# Side-chain changes in a minibinder against a HEAT repeat protein

The target is a HEAT repeat protein from Methanomicrobiales.

Target sequence: MVTTYFCPRCWHHETRPIATCPRCGHDLAAEDILTYEERLLSALSHPIREHRMIAIEILGRLRYQKAVPQIARIVETESDYFLVREGLKALMRIGGPDCDKILTSLSQHHHSPLIRVLAEEFLQKGEPCHSRSQ

Starting binder: GSYSYKAFKRLLSKLFLHGGQRMDPKLAKEVEELLANGSKEQVGSILSILAMNAKNAKDPKVKKQIQDLIDKYPKRVSQ

Structure prediction before any mutation:
Amino acid sequence: MVTTYFCPRCWHHETRPIATCPRCGHDLAAEDILTYEERLLSALSHPIREHRMIAIEILGRLRYQKAVPQIARIVETESDYFLVREGLKALMRIGGPDCDKILTSLSQHHHSPLIRVLAEEFLQKGEPCHSRSQ
Amino acid sequence: GSYSYKAFKRLLSKLFLHGGQRMDPKLAKEVEELLANGSKEQVGSILSILAMNAKNAKDPKVKKQIQDLIDKYPKRVSQ
């Protein structure tokens, strides 16, 4: 019966309205004015790994061009192989010359040999979701 | 016990994709089953996306339905 005010970043909750999470500082009021796509972009920096992973997947499926810089940064800096792999897949799905340049650079310069090989594989595939056959 | 990772990932993806636009009876049952049976981490993840979806929801009935789920399960991640 009592309304719960839940912080989606750290899971703190209260029964009184909060504009800013007292535990982690997340600005709950600012979230109220975001669009769906803006909330997906925000989820790319979510503290919960599974949220970051799924946000990458969905932004790739939507072919959301504005996500490309943030996904590229994740692939460059993240140590979690599966999160990076999802990022590479999203870049391939979104496609276009900016994504091709990013994938090429990653295949040549990424510090992980596993990621370099995987980036090259995605470059050579260049096919399923954003194929020109549309 | 733990809720299947595959089922958890599929549910999380559905909730992200739908963005609070609808909550049909099958989806609502799947959500409630995870919230009741999932690990603390799985439950917290679903509650986080439900909080986002409650803000996205345009239909007041859907918004209330999502909020009721959030109101019922927060203890699963508190401690």
């Amino acid at each position: 019966m009592v309304t719960t005010y839940f912080c989606p970043r750290c899971w703190h909750h209260e029964t009184r309205p909060i504009a800013t999470c007292p535990r982690c500082g997340h600005d709950l009021a600012a979230e109220d004015i975001l669009t769906y796509e803006e909330r997906l972009l925000s989820a790319l920096s979510h503290p919960i790994r599974e949220h970051r992973m799924i946000a990458i997947e969905i932004l790739g499926r939507l072919r959301y061009q504005k996500a490309v810089p943030q996904i590229a940064r994740i692939v460059e800096t993240e140590s979690d192989y599966f999160l990076v792999r999802e990022g590479l897949k999203a870049l391939m799905r979104i496609g276009g010359p900016d994504c091709d340049k990013i994938l090429t650079s990653l295949s040549q310069h990424h510090h992980s040999p596993l990621i370099r090989v995987l980036a090259e594989e995605f470059l050579q595939k260049g096919e399923p979701c954003h194929s020109r056959s549309q | 016990g733990s809720y299947s990772y595959k089922a958890f990932k599929r549910l999380l993806s559905k909730l992200f994709l739908h963005g609070g636009q609808r909550m049909d009876p099958k989806l609502a049952k799947e959500v409630e089953e995870l919230l009741a049976n999932g690990s603390k981490e799985q439950v917290g993840s679903i509650l986080s996306i439900l909080a986002m979806n409650a803000k996205n929801a345009k239909d007041p009935k859907v918004k209330k339905q999502i909020q009721d789920l959030i109101d019922k399960y927060p203890k699963r991640v508190s401690q």

All structures and binding outcomes here are computed, not measured.

## Along the binder's helices

Trial 1 is K40L, which is predicted to underperform the incumbent (the best design so far, here the starting binder). Binder Lys40, in helix 3, only grazes target Trp11. The leucine variant cannot be placed reliably on the target, so contacts offer no explanation.

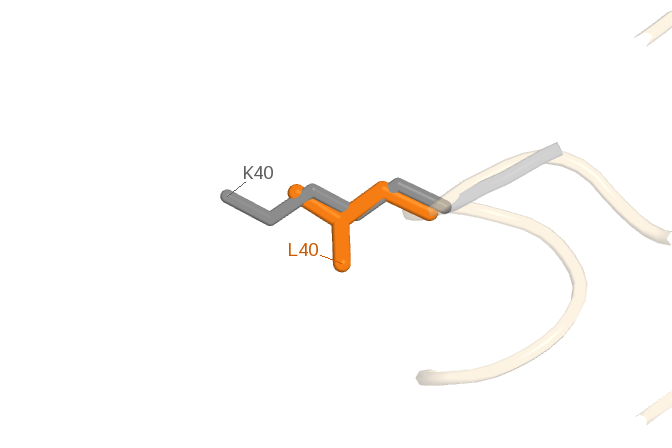
K40L, with the old side chain gray and the new one orange; target residues, blue in these close-ups, are too distant to appear. Throughout, dashed lines are the polar contacts of just the one model drawn; the description keeps to bonds found in a majority of the models.

Trial 2, P74A, is expected to bind far more tightly and becomes the incumbent. In binder helix 4, Pro74 rests against target Thr4 and His13, while alanine touches only His13. Binder Leu12 gains target His51 and binder Val77 gains target Phe6, though binder Lys9 leaves target Ile54. Alanine is small and suits a helix better than proline, which may let the binder settle more snugly.

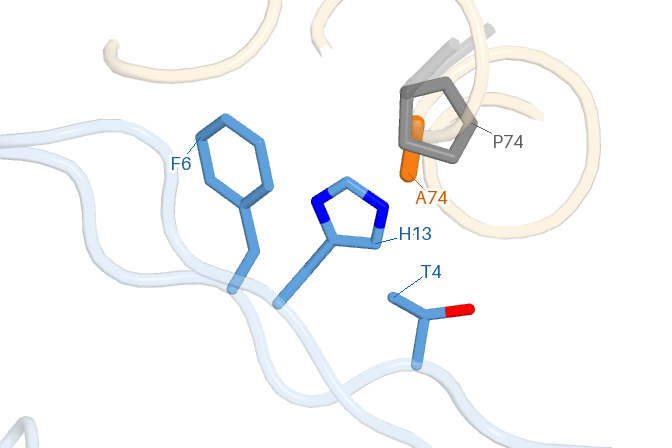
P74A beside target Thr4, Phe6 and His13.

Trial 3 is L12M. Predicted outcome: looser binding than the incumbent. Both side chains at this helix 1 position meet target Glu50, His51 and Ile54, and binder Ile49 now reaches His51 too. These contacts do not explain the decline, though flexible methionine may cost more to hold in place.

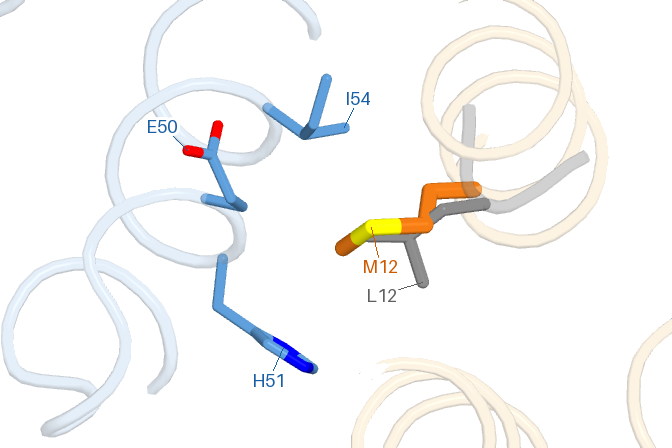
L12M with target Glu50, His51 and Ile54.

In trial 4, the K55Y variant is modelled to associate far less readily. Binder Lys55, in helix 3, forms salt bridges with target Glu31 and Asp32 and a hydrogen bond to the Leu28 backbone. Tyrosine merely lies against Leu28 and Glu31. This acidic patch apparently needs a positive charge, and new packing on target Phe6 and Pro8 does not compensate.

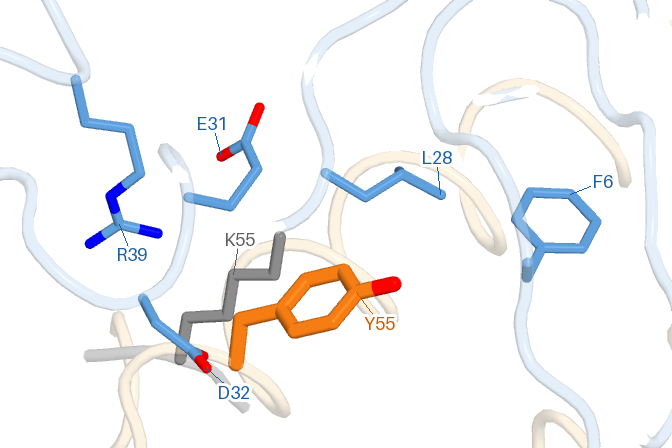
K55Y among target Leu28, Glu31, Asp32 and Arg39.

Trial 5, D71E, is predicted to fall far below the incumbent. Binder Asp71, in helix 4, sits against target Thr3 and hydrogen-bonds to both the backbone and side chain of Thr4. Glutamate only skims Val2 and Thr4, and binder Gln67 also loses its bond to the Thr4 backbone. The charge is unchanged, so the extra length probably spoils the geometry.

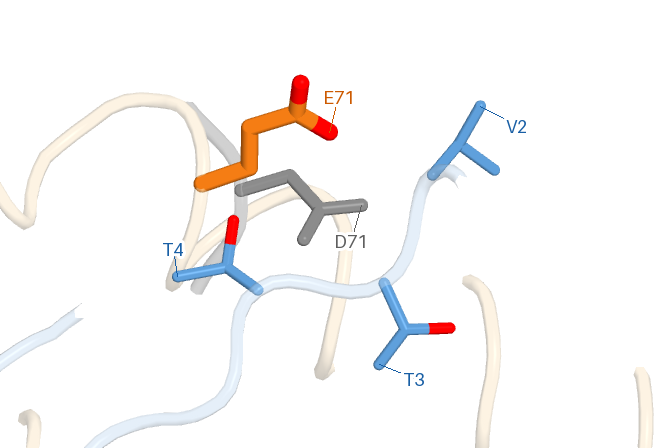
D71E near target Val2, Thr3 and Thr4.

## Around target Tyr36 and Thr4

In trial 6, G19I+I49Y is expected to bind far less tightly. In the binder loop after helix 1, isoleucine packs against target Tyr36, which Gly19 hardly reaches. Position 49, in helix 3, only brushes target His51 before and after, while binder Leu12 loses its hold on that histidine. Neither change can be blamed individually.

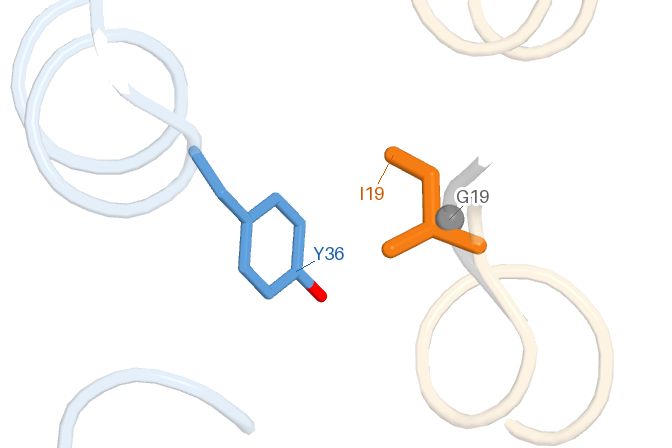
G19I next to target Tyr36.

Trial 7 is A74K. Predicted outcome: much looser binding. Lysine keeps alanine's contact with target His13 and adds packing and a hydrogen bond at Thr4, but binder Lys55 stops packing against target Glu31. Proline and lysine both reach Thr4 and both fare much worse than alanine, suggesting that this spot suits a small side chain.

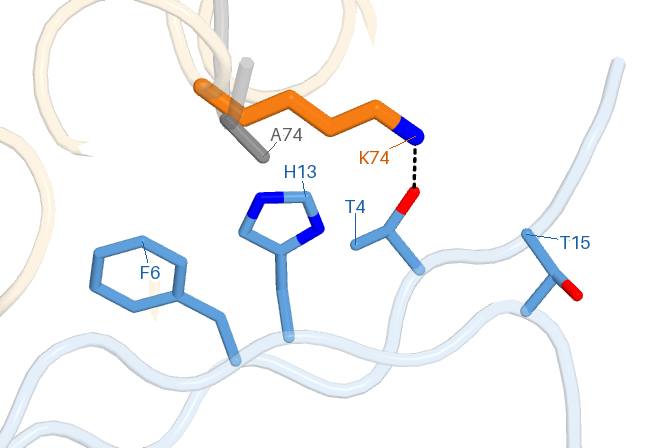
A74K with target Thr4, Phe6, His13 and Thr15.

In trial 8, the F16N+D71H variant is modelled to associate far less readily. Binder Phe16, in helix 1, normally nestles among target Leu40, His51, Ile54 and Ile58, a largely hydrophobic surface ill suited to asparagine. Histidine meanwhile replaces the aspartate that bonds to target Thr4. The variant has no dependable bound arrangement, and either change could be responsible.

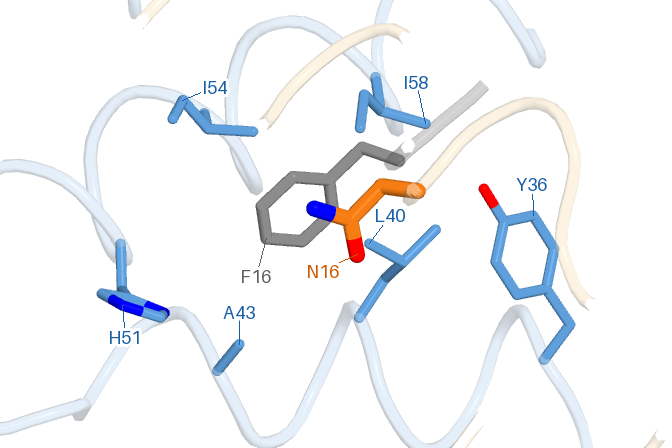
F16N with target Tyr36, Leu40, Ala43, His51, Ile54 and Ile58.

Trial 9, N56V, is predicted to underperform the incumbent. Binder Asn56, in helix 3, touches target Tyr36 and hydrogen-bonds to Arg39. Valine lies against Arg39 but gives up both interactions. The arginine seems to prefer a partner that can accept a hydrogen bond.

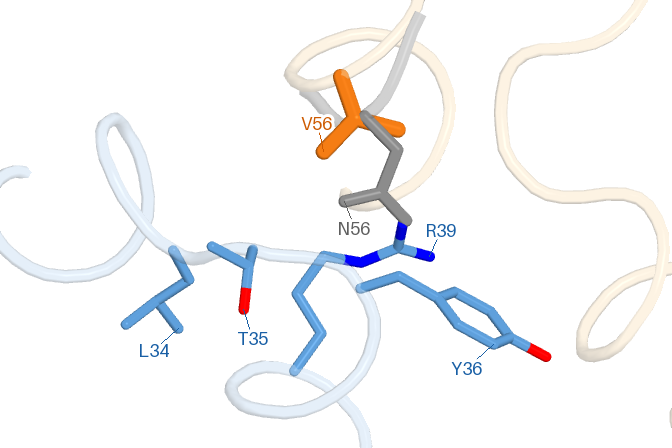
N56V near target Leu34, Thr35, Tyr36 and Arg39.

In trial 10, G19M+N56Q is expected to bind more tightly, and both changes enter the incumbent. Binder Met19 packs against target Tyr36 and Arg39, where glycine offered almost nothing. Binder Gln56 keeps the amide's bond to Arg39 and packs against both residues. Binder Leu17 gains a backbone hydrogen bond to Tyr36, while binder Phe16 and Met52 loosen from target Ile58 and Arg39, respectively. Fuller coverage of Tyr36 and Arg39 plausibly helps, but the credit belongs to the pair.

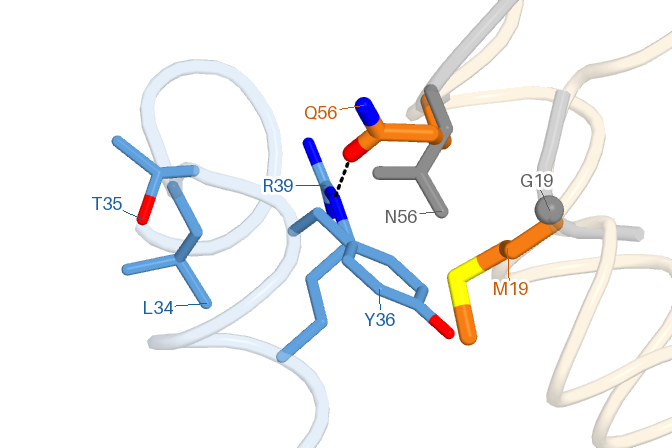
G19M+N56Q with target Leu34, Thr35, Tyr36 and Arg39.

## Binder helices 1 and 3

Trial 11 is S45P+M52Y, both in helix 3. Predicted outcome: much looser binding than the incumbent. Proline adds contacts with target Trp11 and Glu50 but lacks the Ser45 side-chain bond to target His51. Tyrosine packs against target Pro8, His46 and His51, which Met52 only grazes, and hydrogen-bonds to His46. However, binder Lys55 loses its salt bridge to target Asp32, and binder Phe16 and Gln56 lose contacts with target Tyr36. Either proline's strain on the helix or tyrosine's bulk might be displacing these interactions.

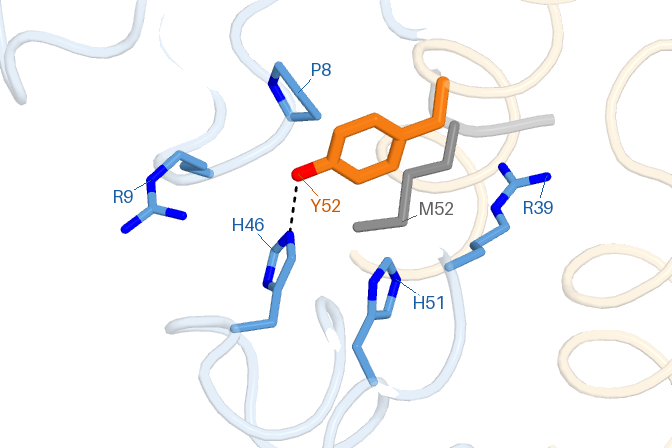
M52Y among target Pro8, Arg9, Arg39, His46 and His51.

In trial 12, the L17T+Q79I variant is modelled to associate about as readily as the incumbent, which stays. Threonine keeps binder Leu17's backbone bond to target Tyr36 but leaves target Ile58, which binder Phe16 picks up. At the binder's C-terminus, isoleucine settles against target Arg23, scarcely reached by Gln79. These shifts may be minor or may cancel.

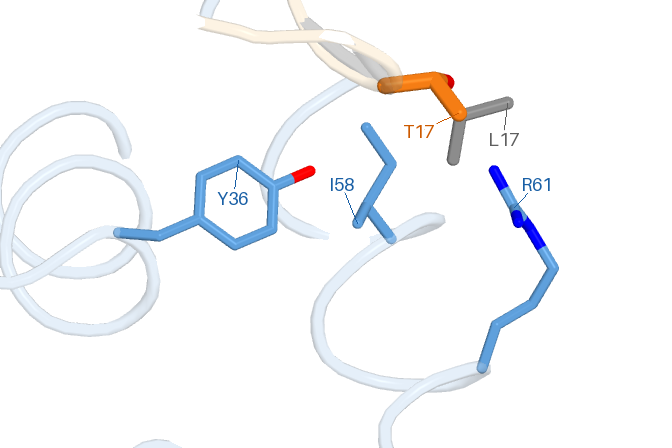
L17T with target Tyr36, Ile58 and Arg61.

Trial 13, G44L, is predicted to underperform the incumbent. Binder Gly44, in helix 3, makes a backbone hydrogen bond with target Trp11. Leucine loses it and only brushes target Phe6. Binder Ser48 now packs on Trp11 but loses its hydrogen bonds to that residue and to the target Pro8 backbone. A side chain here probably obstructs the helix's close approach.

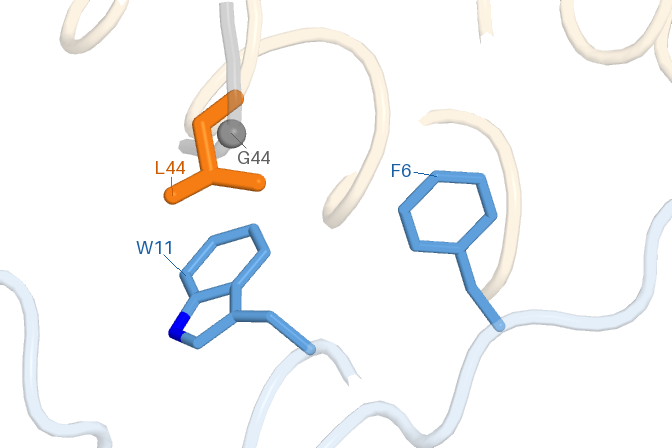
G44L beside target Phe6 and Trp11.

Trial 14 brings L12M to the current incumbent, and the variant is expected to bind far less tightly. Methionine keeps target Glu50 and Ile54 but this time loses His51. Binder Ile49 reaches His51 and binder Glu41 reaches target Trp11, without rescuing the design. Leucine's branched shape seems the better fit in both backgrounds.

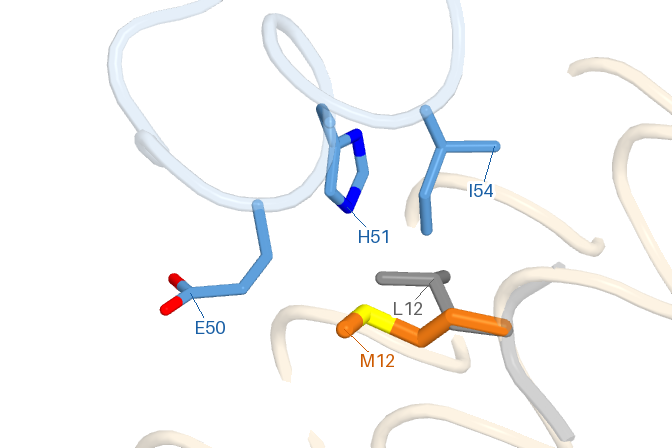
L12M beside target Glu50, His51 and Ile54.

Trial 15 is Y5F+L12F, both in helix 1. Predicted outcome: much looser binding. Without its hydroxyl, binder residue 5 loses the hydrogen bond and most of its contact with target Glu50. Phe12 keeps leucine's partners, but binder Ser45 loses its backbone bond to target His51, and binder Ile70 and Asp71 slip from target Phe6 and Thr3, respectively. The missing hydroxyl, the larger ring or both could be the cause.

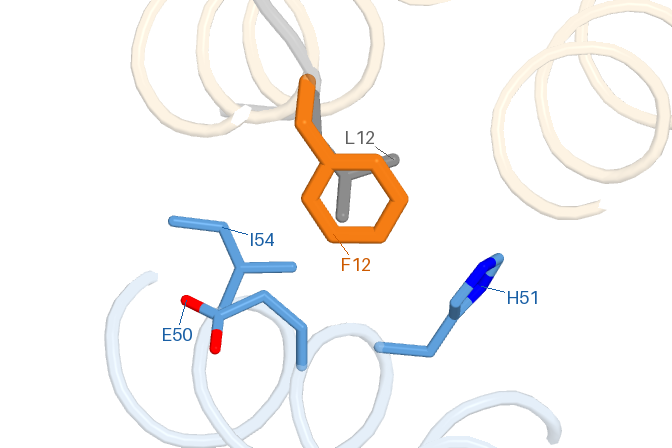
L12F with target Glu50, His51 and Ile54.

In trial 16, the L17I variant is modelled to associate about as readily as the incumbent and is not kept. Isoleucine preserves the backbone bond to target Tyr36 and the packing against Ile58, which binder Phe16 also regains. As with threonine, the backbone bond survives, which may explain this position's tolerance.

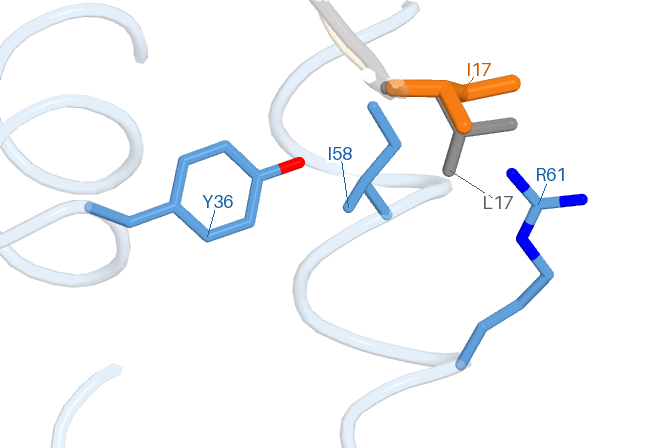
L17I near target Tyr36, Ile58 and Arg61.

Trial 17, S45V, is predicted to fall far below the incumbent. Valine keeps binder Ser45's backbone bond to target His51, but loses the side-chain bond and the contact with target Ile48. Binder Leu12 also leaves His51, and binder Asp71 stops packing on target Thr3. Like proline, valine lacks the hydroxyl that seems to secure His51.

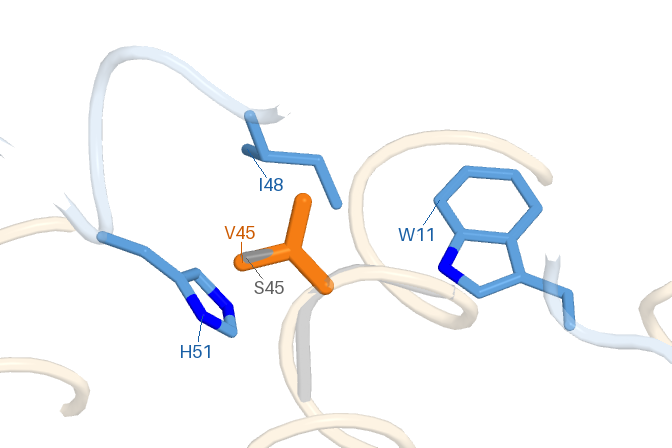
S45V with target Trp11, Ile48 and His51.

## The interface as a whole

The best design is the trial 10 incumbent, carrying G19M+N56Q+P74A. It is predicted to bind far better than the starting binder, with a confidently modelled interface.

Final binder: GSYSYKAFKRLLSKLFLHMGQRMDPKLAKEVEELLANGSKEQVGSILSILAMNAKQAKDPKVKKQIQDLIDKYAKRVSQ

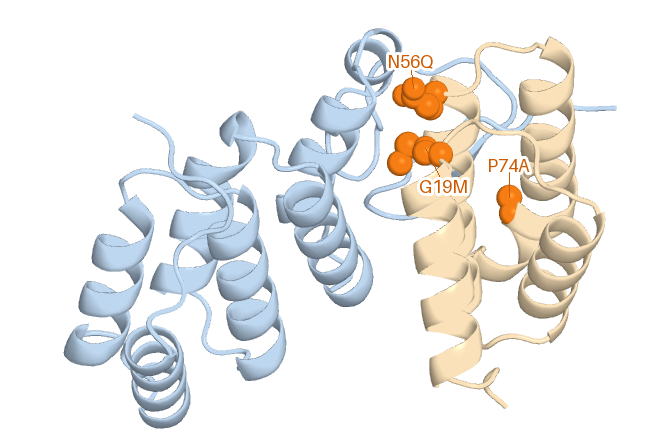
The final complex, with the target pale blue, the binder pale orange and the changed side chains as orange spheres.

Against the target's helices, the predictions favor leucine at binder position 12, a positive charge at 55 for target Glu31 and Asp32, and a serine hydroxyl at 45 for target His51. Around target Tyr36 and Arg39, they favor binder Met19 together with an amide side chain at 56. Binder Phe16 and Tyr5 supply hydrophobic packing and a hydrogen bond, respectively, though neither is tested alone. Position 17 is more forgiving.

Along the target's N-terminal region, the predictions favor small or short binder residues: Gly44 at target Trp11, Asp71 at Thr4 and Ala74 at His13. They argue against enlarging any of these, putting methionine at 12, or trading the polar interactions at 45, 55 and 56 for nonpolar contact.